# Substitutions in an antibody Fv modelled against a DUF6894 protein

## Starting design

The starting design was an antibody Fv that sat, mainly through its light chain, across a helix and neighbouring strands of a DUF6894 domain-containing protein from the Rhizobium/Agrobacterium group. All structures and effects reported here were computed, not measured.

Target: MPKFYFQLLDRDGVGATETGYEFETIEAAKAEARRVLAEMAAEGLPAAPLNMLSVELFDESRRPLAEIRLILEEIAK

Starting design: VH: EVQLVESGGGLVQPGGSLRLSCSASGFTIDGYKMHWVRQVPGKGLVWISFTSDDGSETAYADSVRGRFIISRDNAKNTLYLEMNNLRGEDTAVYYCARAASGLVDWGQGTLVTVSS VL: DIQLTQSPDSLAVSLGERATINCKSSQSVLGQFGILIKLNWYQQRPGQPPRLLIHWGSLLYSGVPDRFSGSGFGTDFTLTITSLQAEDVAIYYCQQTKTLPYTFGQGTKLEIK

The two are predicted to dock like this:
């Protein structure tokens, strides 16, 4: 099965997983990335300055494949 | 600049009570879980309690459950720790900390001494 | 409760050399999906509050020099300091946030040889 690497961005920093994770398809890896974002958000919502959490997927050659972002906006009324 | 400033520490007799405050500046606490961590001088760090961003969830270490009450006032940008029925083993420096994936900001701590 | 055991309890390392500190948890500190590592590293210099170095096992906190790195998986974790500098004299703690109550390791004291 193909391996994917995950790079995490939270309000405090960025870092890539050292371990590659196997998924049958990139779509399965993206579904996992969404679940990881949900778990990150449970620990702390995105905050200034970026107001964003993200998970970026890379292939075995460390080339970027997709980036999935969670963005928080507060709209005053 | 993010700052956390604890206050309210001091000398208290066993069985006594004390209320710690942690004033935050440079950010608003309403977006963050907030924690108390203590450290007996010369010893390691011990987690005590946290409260969720809106105060709806709290948790305590077993050693303080039922005696300590964590609370927050987001409008005043302040975290509190009410300490009741204090014991000698509660003698420590008490730190306030802002949580994200880890404890990203810490105050300088306030010393609580429980002694007769 | 998840216990964290650090090794060694203390070490002395020459300036410019590499320091390695280990942390072993009594249970897995992997998040629900096995990707988030709920283990952090802190530095506490003498007379100062702790400072976050590494979160989620290997993510370098903003402003921390890249001579610090975290690695490991499941229950075995390592903090590595390359090119040791005098300001790195401190006590280092691992912390897990997988399961309440959150817990710290006992600390590892790093000194200059």
């Amino acid at each position: 099965m193909p391996k994917f690497y995950f790079q995490l961005l939270d309000r405090d920093g960025v870092g890539a997983t050292e371990t590659g994770y196997e998924f049958e398809t990139i779509e399965a890896a993206k579904a996992e990335a969404r679940r990881v974002l949900a778990e990150m958000a449970a620990e702390g919502l995105p905050a200034a300055p970026l107001n964003m959490l993200s998970v970026e997927l890379f292939d075995e050659s460390r080339r970027p494949l997709a980036e999935i972002r969670l963005i928080l906006e507060e709209i005053a009324k | 600049e993010v700052q956390l400033v604890e206050s309210g520490g001091g000398l208290v007799q066993p069985g006594g009570s004390l209320r710690l405050s942690c004033s935050a500046s440079g950010f608003t606490i309403d977006g963050y879980k907030m924690h108390w961590v203590r450290q007996v001088p010369g010893k390691g760090l011990v987690w005590i309690s946290f409260t969720s961003d809106d105060g709806s969830e709290t948790a305590y270490a077993d050693s303080v459950r039922g005696r300590f009450i964590i609370s927050r006032d987001n409008a005043k940008n302040t975290l509190y720790l009410e300490m009741n029925n204090l014991r000698g083993e509660d003698t420590a420096v008490y730190y306030c900390a802002r949580a994200a994936s880890g404890l990203v900001d810490w105050g300088q701590g306030t010393l609580v001494t429980v002694s007769s | 409760d998840i216990q964290l055991t650090q090794s060694p309890d203390s070490l002395a390392v020459s300036l410019g050399e590499r320091a390695t500190i280990n942390c072993k948890s009594s249970q897995s500190v992997l998040g629900q999906f096995g990707i988030l590592i709920k283990l952090n590293w802190y530095q506490q210099r003498p007379g100062q509050p702790p400072r976050l170095l590494i979160h989620w096992g290997s993510l370098l906190y903003s402003g921390v020099p890249d001579r610090f790195s975290g690695s490991g998986f499941g229950t075995d974790f390592t903090l590595t300091i390359t090119s040791l500098q005098a300001e790195d004299v401190a006590i280092y703690y691992c912390q897990q946030t997988k399961t309440l109550p959150y817990t710290f390791g006992q600390g590892t004291k790093l000194e200059i040889k």

Numbering is sequential along each chain. In CDR-L1, light I35 lay against target F6, Y21, E32 and V36, light L36 against target V36, E39 and M40, and light K38 formed salt bridges with target E39 and E43. In CDR-L2, light W56 met target D10, M40 and E43, and light L59 covered target L8, V14 and G15. Heavy Y32 and A100 touched target R11.

Each trial modified the best design so far, termed the template.

## Heavy S101R + light Q32E + light L59I

This combination tended to improve predicted binding and became the template. In CDR-H3, heavy S101 had only grazed target D10 and D12. The longer, positive arginine formed a salt bridge with D10, rested against E43 and hydrogen-bonded to the G44 and L45 backbone, despite lying near positive R11. Light E32 kept the backbone hydrogen bond to target E39, and light I59 shifted toward target D12 and G13. Charge pairing plausibly helped, but no substitution was isolated.

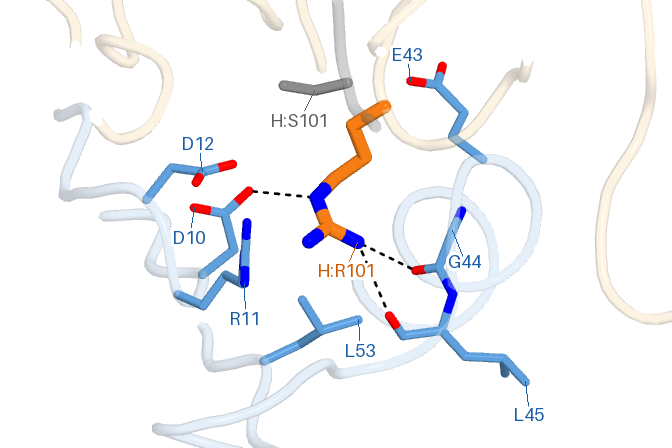
Heavy S101R near target D10, R11, E43, G44 and L45, with the old side chain gray, the new one orange and target residues blue. Throughout, dashed lines are the polar contacts of just the one model drawn; the text counts only contacts that most of the models share.

## Heavy A100N

In the heavy A100N variant, the predicted hold on the target was stronger, and the substitution was kept. Like alanine, asparagine only brushed target E43 and G44. However, neighbouring heavy R101 gained a backbone-to-backbone hydrogen bond with E43 and contact with G44, suggesting an indirect effect on the shape of CDR-H3.

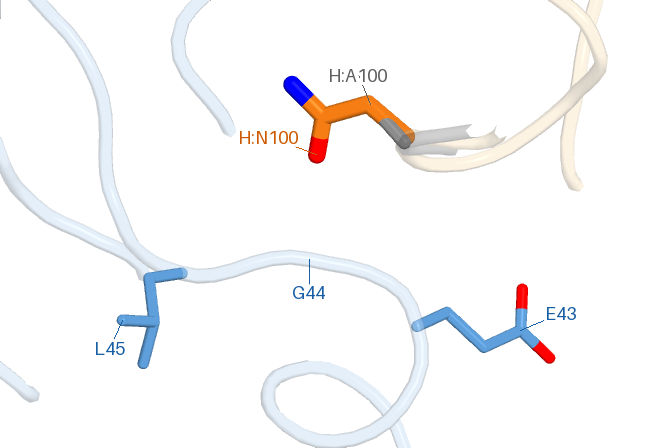
Heavy A100N beside target E43, G44 and L45.

## Light I35P + L36I + I59R

With light I35P + L36I + I59R, the design ranked far below the template in predicted binding and was dropped. No reliable bound structure emerged. In the template, light I35 and L36 covered target F6, Y21, V36, E39 and M40, and light I59 lay along target D12 to G15. Proline could have distorted CDR-L1, or arginine crowded the strand, but the causes were inseparable.

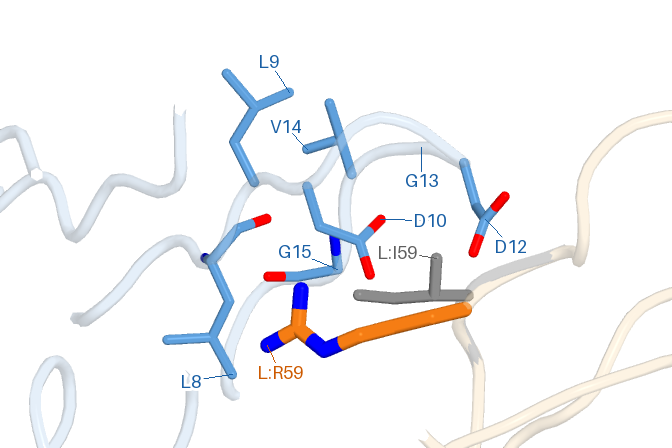
Light I59R overlaid on the template structure, near target L8, D10 and D12 to G15.

## Heavy R101Y

Heavy R101Y amounted to a loss for predicted binding, so arginine stayed. Tyrosine still lay against target D10, E43 and G44, added contact with R11 and hydrogen-bonded to the target backbone. Being neutral, it could not keep the D10 salt bridge, and light S62 also lost its hydrogen bonds to target D12. Filling this acidic site apparently did not replace charge pairing.

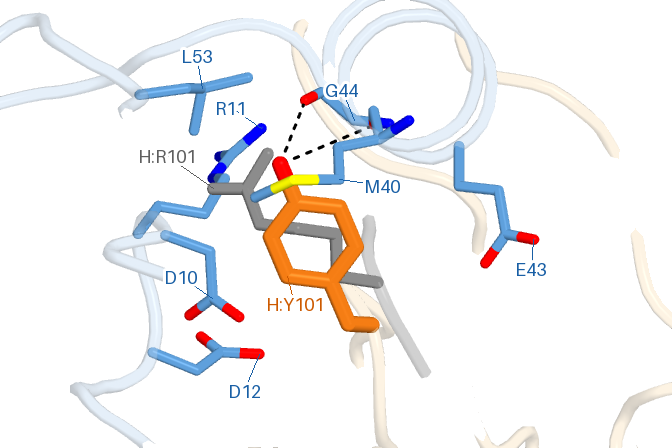
Heavy R101Y among target D10, R11, D12, M40, E43 and G44.

## Light K38S

Of the template and the light K38S variant, the template was by far the better predicted binder and was retained. The variant could not be placed on the target with confidence. Lysine had paired with target E39 and E43, one helical turn apart. Short, uncharged serine can supply neither that reach nor that charge, which probably explains the loss.

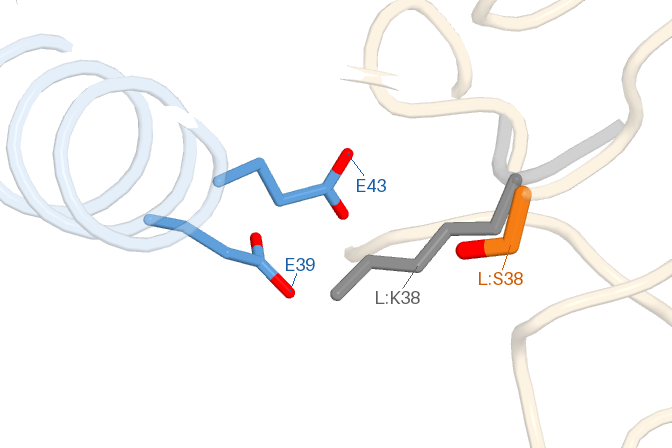
Light K38S overlaid on the template structure, facing target E39 and E43.

## Light E32D + L36T + I59L

Light E32D + L36T + I59L strongly disfavored predicted binding, gave no dependable pose and was discarded. Light E32 had bonded to target E39 through its backbone, which aspartate shares, and leucine at light 59 had contacted the strand in the starting design. Suspicion therefore fell on the smaller, polar threonine at light 36, where leucine had covered target E39 and M40, though this was not tested alone.

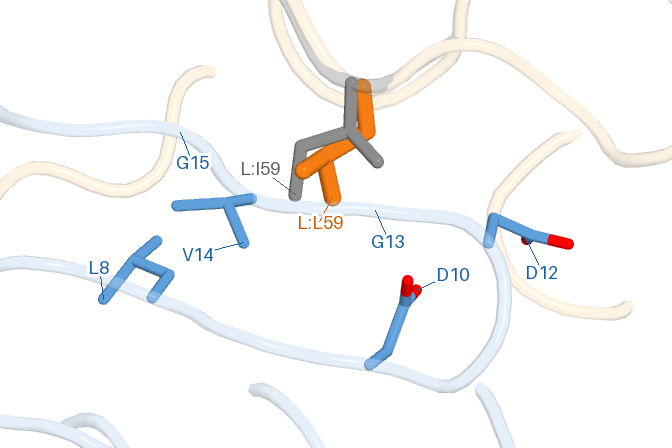
Light I59L overlaid on the template structure, near target L8, D10 and D12 to G15.

## Light S58L

Light S58L tended to improve predicted binding and was carried forward. Serine in CDR-L2 had scarcely reached target V14 and G15, whereas leucine settled against G15. Adjacent light I59 exchanged its G15 contact for one with target L8. Glycine leaves the strand backbone exposed, and a larger nonpolar side chain may have covered it better.

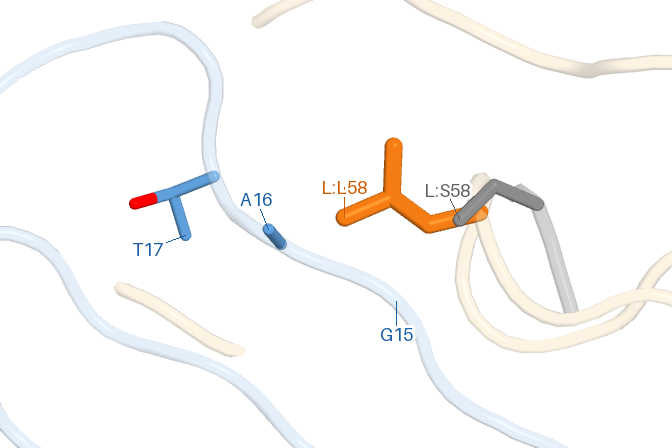
Light S58L beside target G15, A16 and T17.

## Heavy N100V

In the heavy N100V variant, the modelled hold was weaker, and asparagine remained. Valine kept no consistent target contact, and heavy R101 lost the backbone-to-backbone bond to target E43 that had appeared with asparagine. This again suggested a role in loop shape, which a β-branched residue may have suited less well.

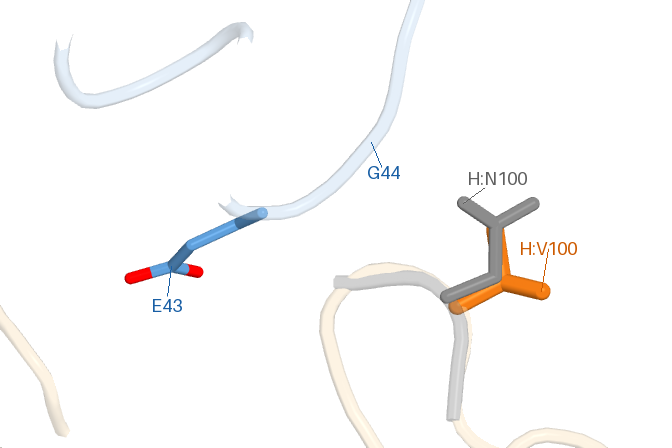
Heavy N100V near target E43 and G44.

## Heavy N100T + light I35K + light L36K

With these substitutions, predicted binding fell far below that of the template, which was kept. No credible complex was obtained. The lysines put charge where light I35 and L36 had covered the largely nonpolar patch of target F6, Y21, V36 and M40, a likely penalty despite nearby E39. The β-branched heavy T100 may also have contributed.

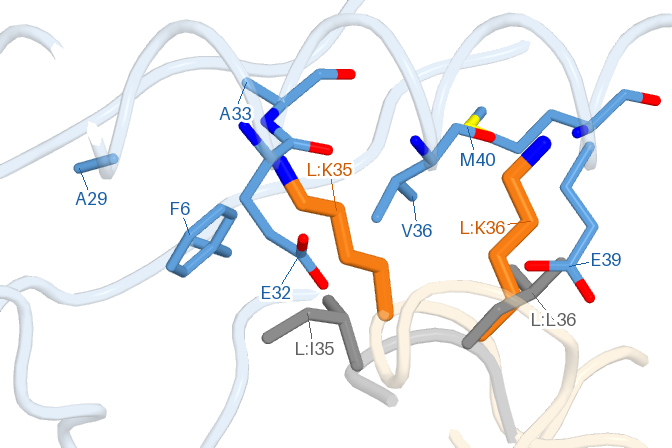
Light I35K + L36K overlaid on the template structure, near target F6, E32, V36, E39 and M40.

## Heavy R101Q + light L58S + light Y102R

This set was a large loss for predicted binding and was not adopted. Heavy Q101 kept only a hydrogen bond to the target G44 backbone, giving up the D10 salt bridge and the E43 contacts. Light S58 made only glancing contact with target G15 and A16, and neither residue at light 102, in CDR-L3, engaged the target steadily. Losing the arginine's charge fitted the R101Y result, although the other substitutions may have added to the drop.

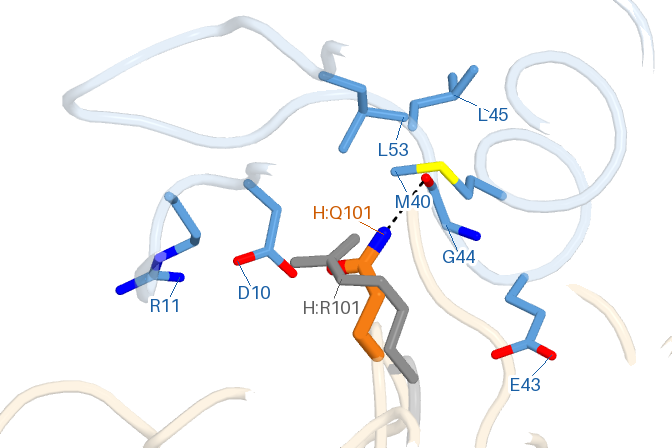
Heavy R101Q near target D10, E43, G44 and L45.

## Heavy V104P + light Y61H

Of the template and this variant, the variant was the better predicted binder and became the new template. Neither valine nor proline at heavy 104 made lasting target contact, and light H61 touched target D12 less than tyrosine had. The contacts did not explain the gain. Proline may have stiffened CDR-H3, but neither substitution was tested alone.

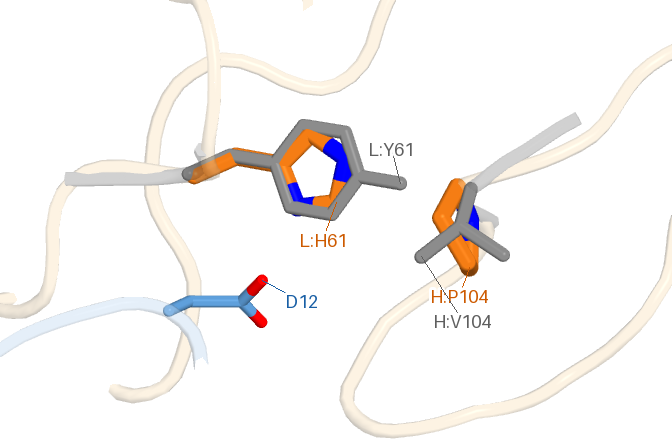
Light Y61H and heavy V104P, shown with target D12.

## Light L58S

Light L58S had an essentially neutral influence on predicted binding, and leucine was retained. Serine gave up the close contact with target G15 and merely skirted V14 to A16. The earlier advantage of leucine thus seemed to depend on the rest of the design.

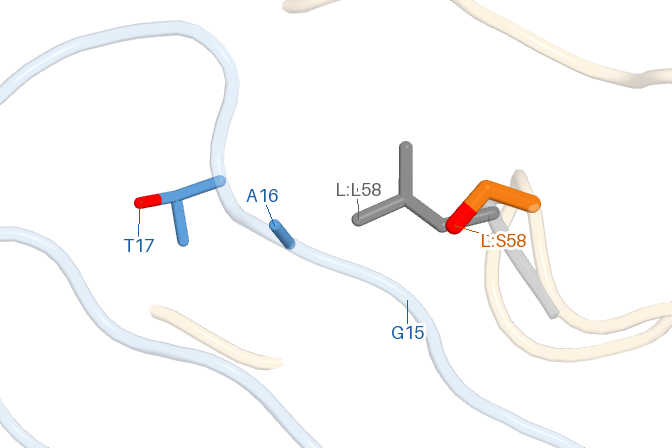
Light L58S beside target G15, A16 and T17.

## Light F33H + I59T + Y102R

This combination sharply worsened predicted binding and was set aside. Light H33 kept contact with target R35 and added a hydrogen bond to target E32, while light R102 remained disengaged. Light T59 held target D12 and G13 but lost isoleucine's contacts with L8, D10 and V14. Reduced nonpolar coverage of the strands was a plausible, unisolated cause.

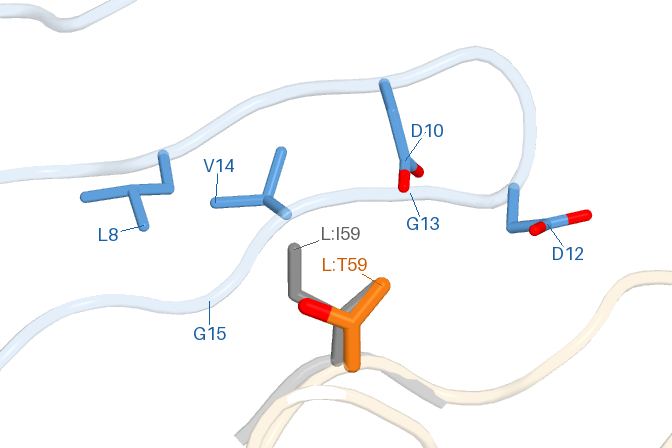
Light I59T near target L8, D10 and D12 to G15.

## Light F33G

In the light F33G variant, the predicted hold was about unchanged, and the template stood. Removing the ring eliminated contact with target R35 and left only a marginal approach to target E32. The ring therefore appeared to contribute little.

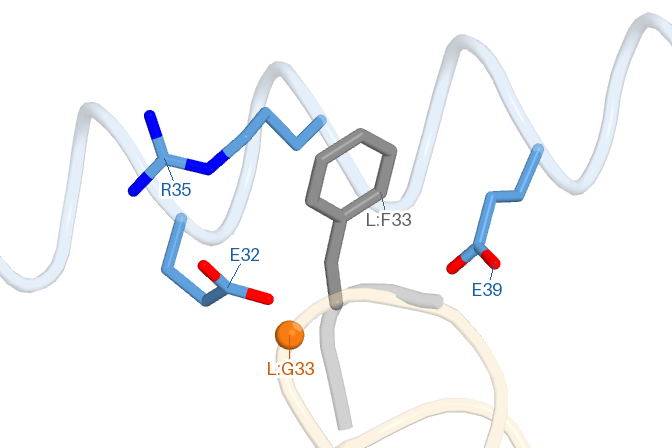
Light F33G near target E32, R35 and E39.

## Heavy R101E + light F33H

With heavy R101E + light F33H, the design ranked far below the template as a predicted binder and was not kept. Arginine had formed salt bridges with target D10 and D12, whereas glutamate put negative charge beside them and lost the backbone hydrogen bonds. Light H33 still lay against target R35. Since light 33 had tolerated glycine, repulsion at heavy 101 was the likelier cause.

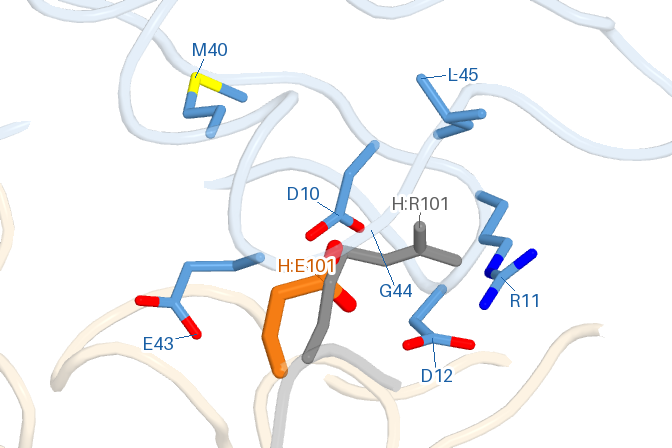
Heavy R101E near target D10, D12 and E43 to L45.

## Heavy N100A + light L58S + light H61Y

Together, these reversions were a large loss for predicted binding, and the template was unchanged. Light S58 left the target, and light Y61 regained contact with target D12. Beside heavy A100, heavy R101 lost its E43 contacts and its bond to the L45 backbone. This was consistent with asparagine supporting the arginine, although the loss could not be assigned to one substitution.

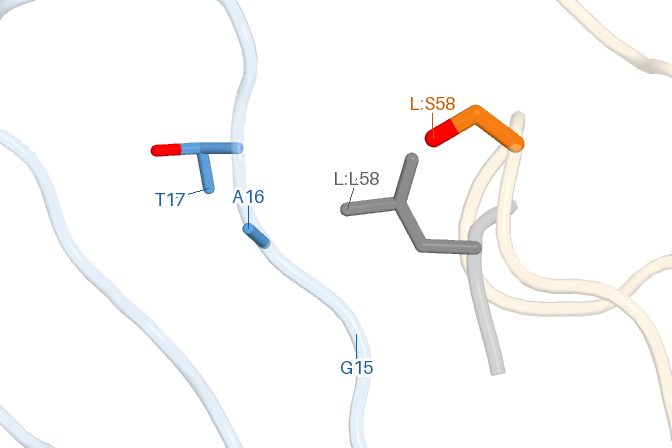
Light L58S with target G15, A16 and T17.

## Final design and what the target favored

The best design carried heavy A100N + S101R + V104P and light Q32E + S58L + L59I + Y61H. Its predicted binding was far better than that of the starting design, and its interface was modelled with confidence.

Final design: VH: EVQLVESGGGLVQPGGSLRLSCSASGFTIDGYKMHWVRQVPGKGLVWISFTSDDGSETAYADSVRGRFIISRDNAKNTLYLEMNNLRGEDTAVYYCARANRGLPDWGQGTLVTVSS VL: DIQLTQSPDSLAVSLGERATINCKSSQSVLGEFGILIKLNWYQQRPGQPPRLLIHWGLILHSGVPDRFSGSGFGTDFTLTITSLQAEDVAIYYCQQTKTLPYTFGQGTKLEIK

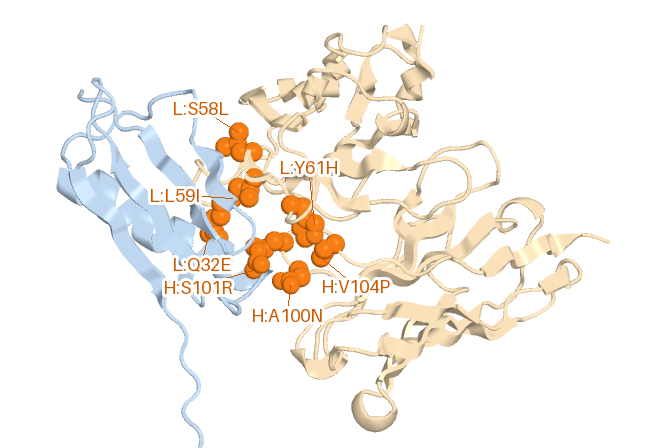
The final complex, with the target pale blue, the binder pale orange and side chains that differ from the start as orange spheres.

The predictions favored long, positive side chains at the target's acidic sites: lysine at light 38 for target E39 and E43, and arginine at heavy 101 for target D10 and D12. Asparagine was preferred at heavy 100, apparently as support for that arginine.

They also favored nonpolar coverage, with light I35 and L36 over target F6, Y21, V36 and M40, and light I59 over target L8 and V14, although these positions were varied only in combinations. Light W56, against target M40 and E43, was never varied. Light 33 tolerated glycine, leucine at light 58 helped in only one setting, and heavy P104 and light H61 were supported only as a pair.

The predictions argued against removing or reversing the positive charges and against valine at heavy 100. More tentatively, they disfavored polar or charged residues at light 35, 36 and 59, and proline at light 35.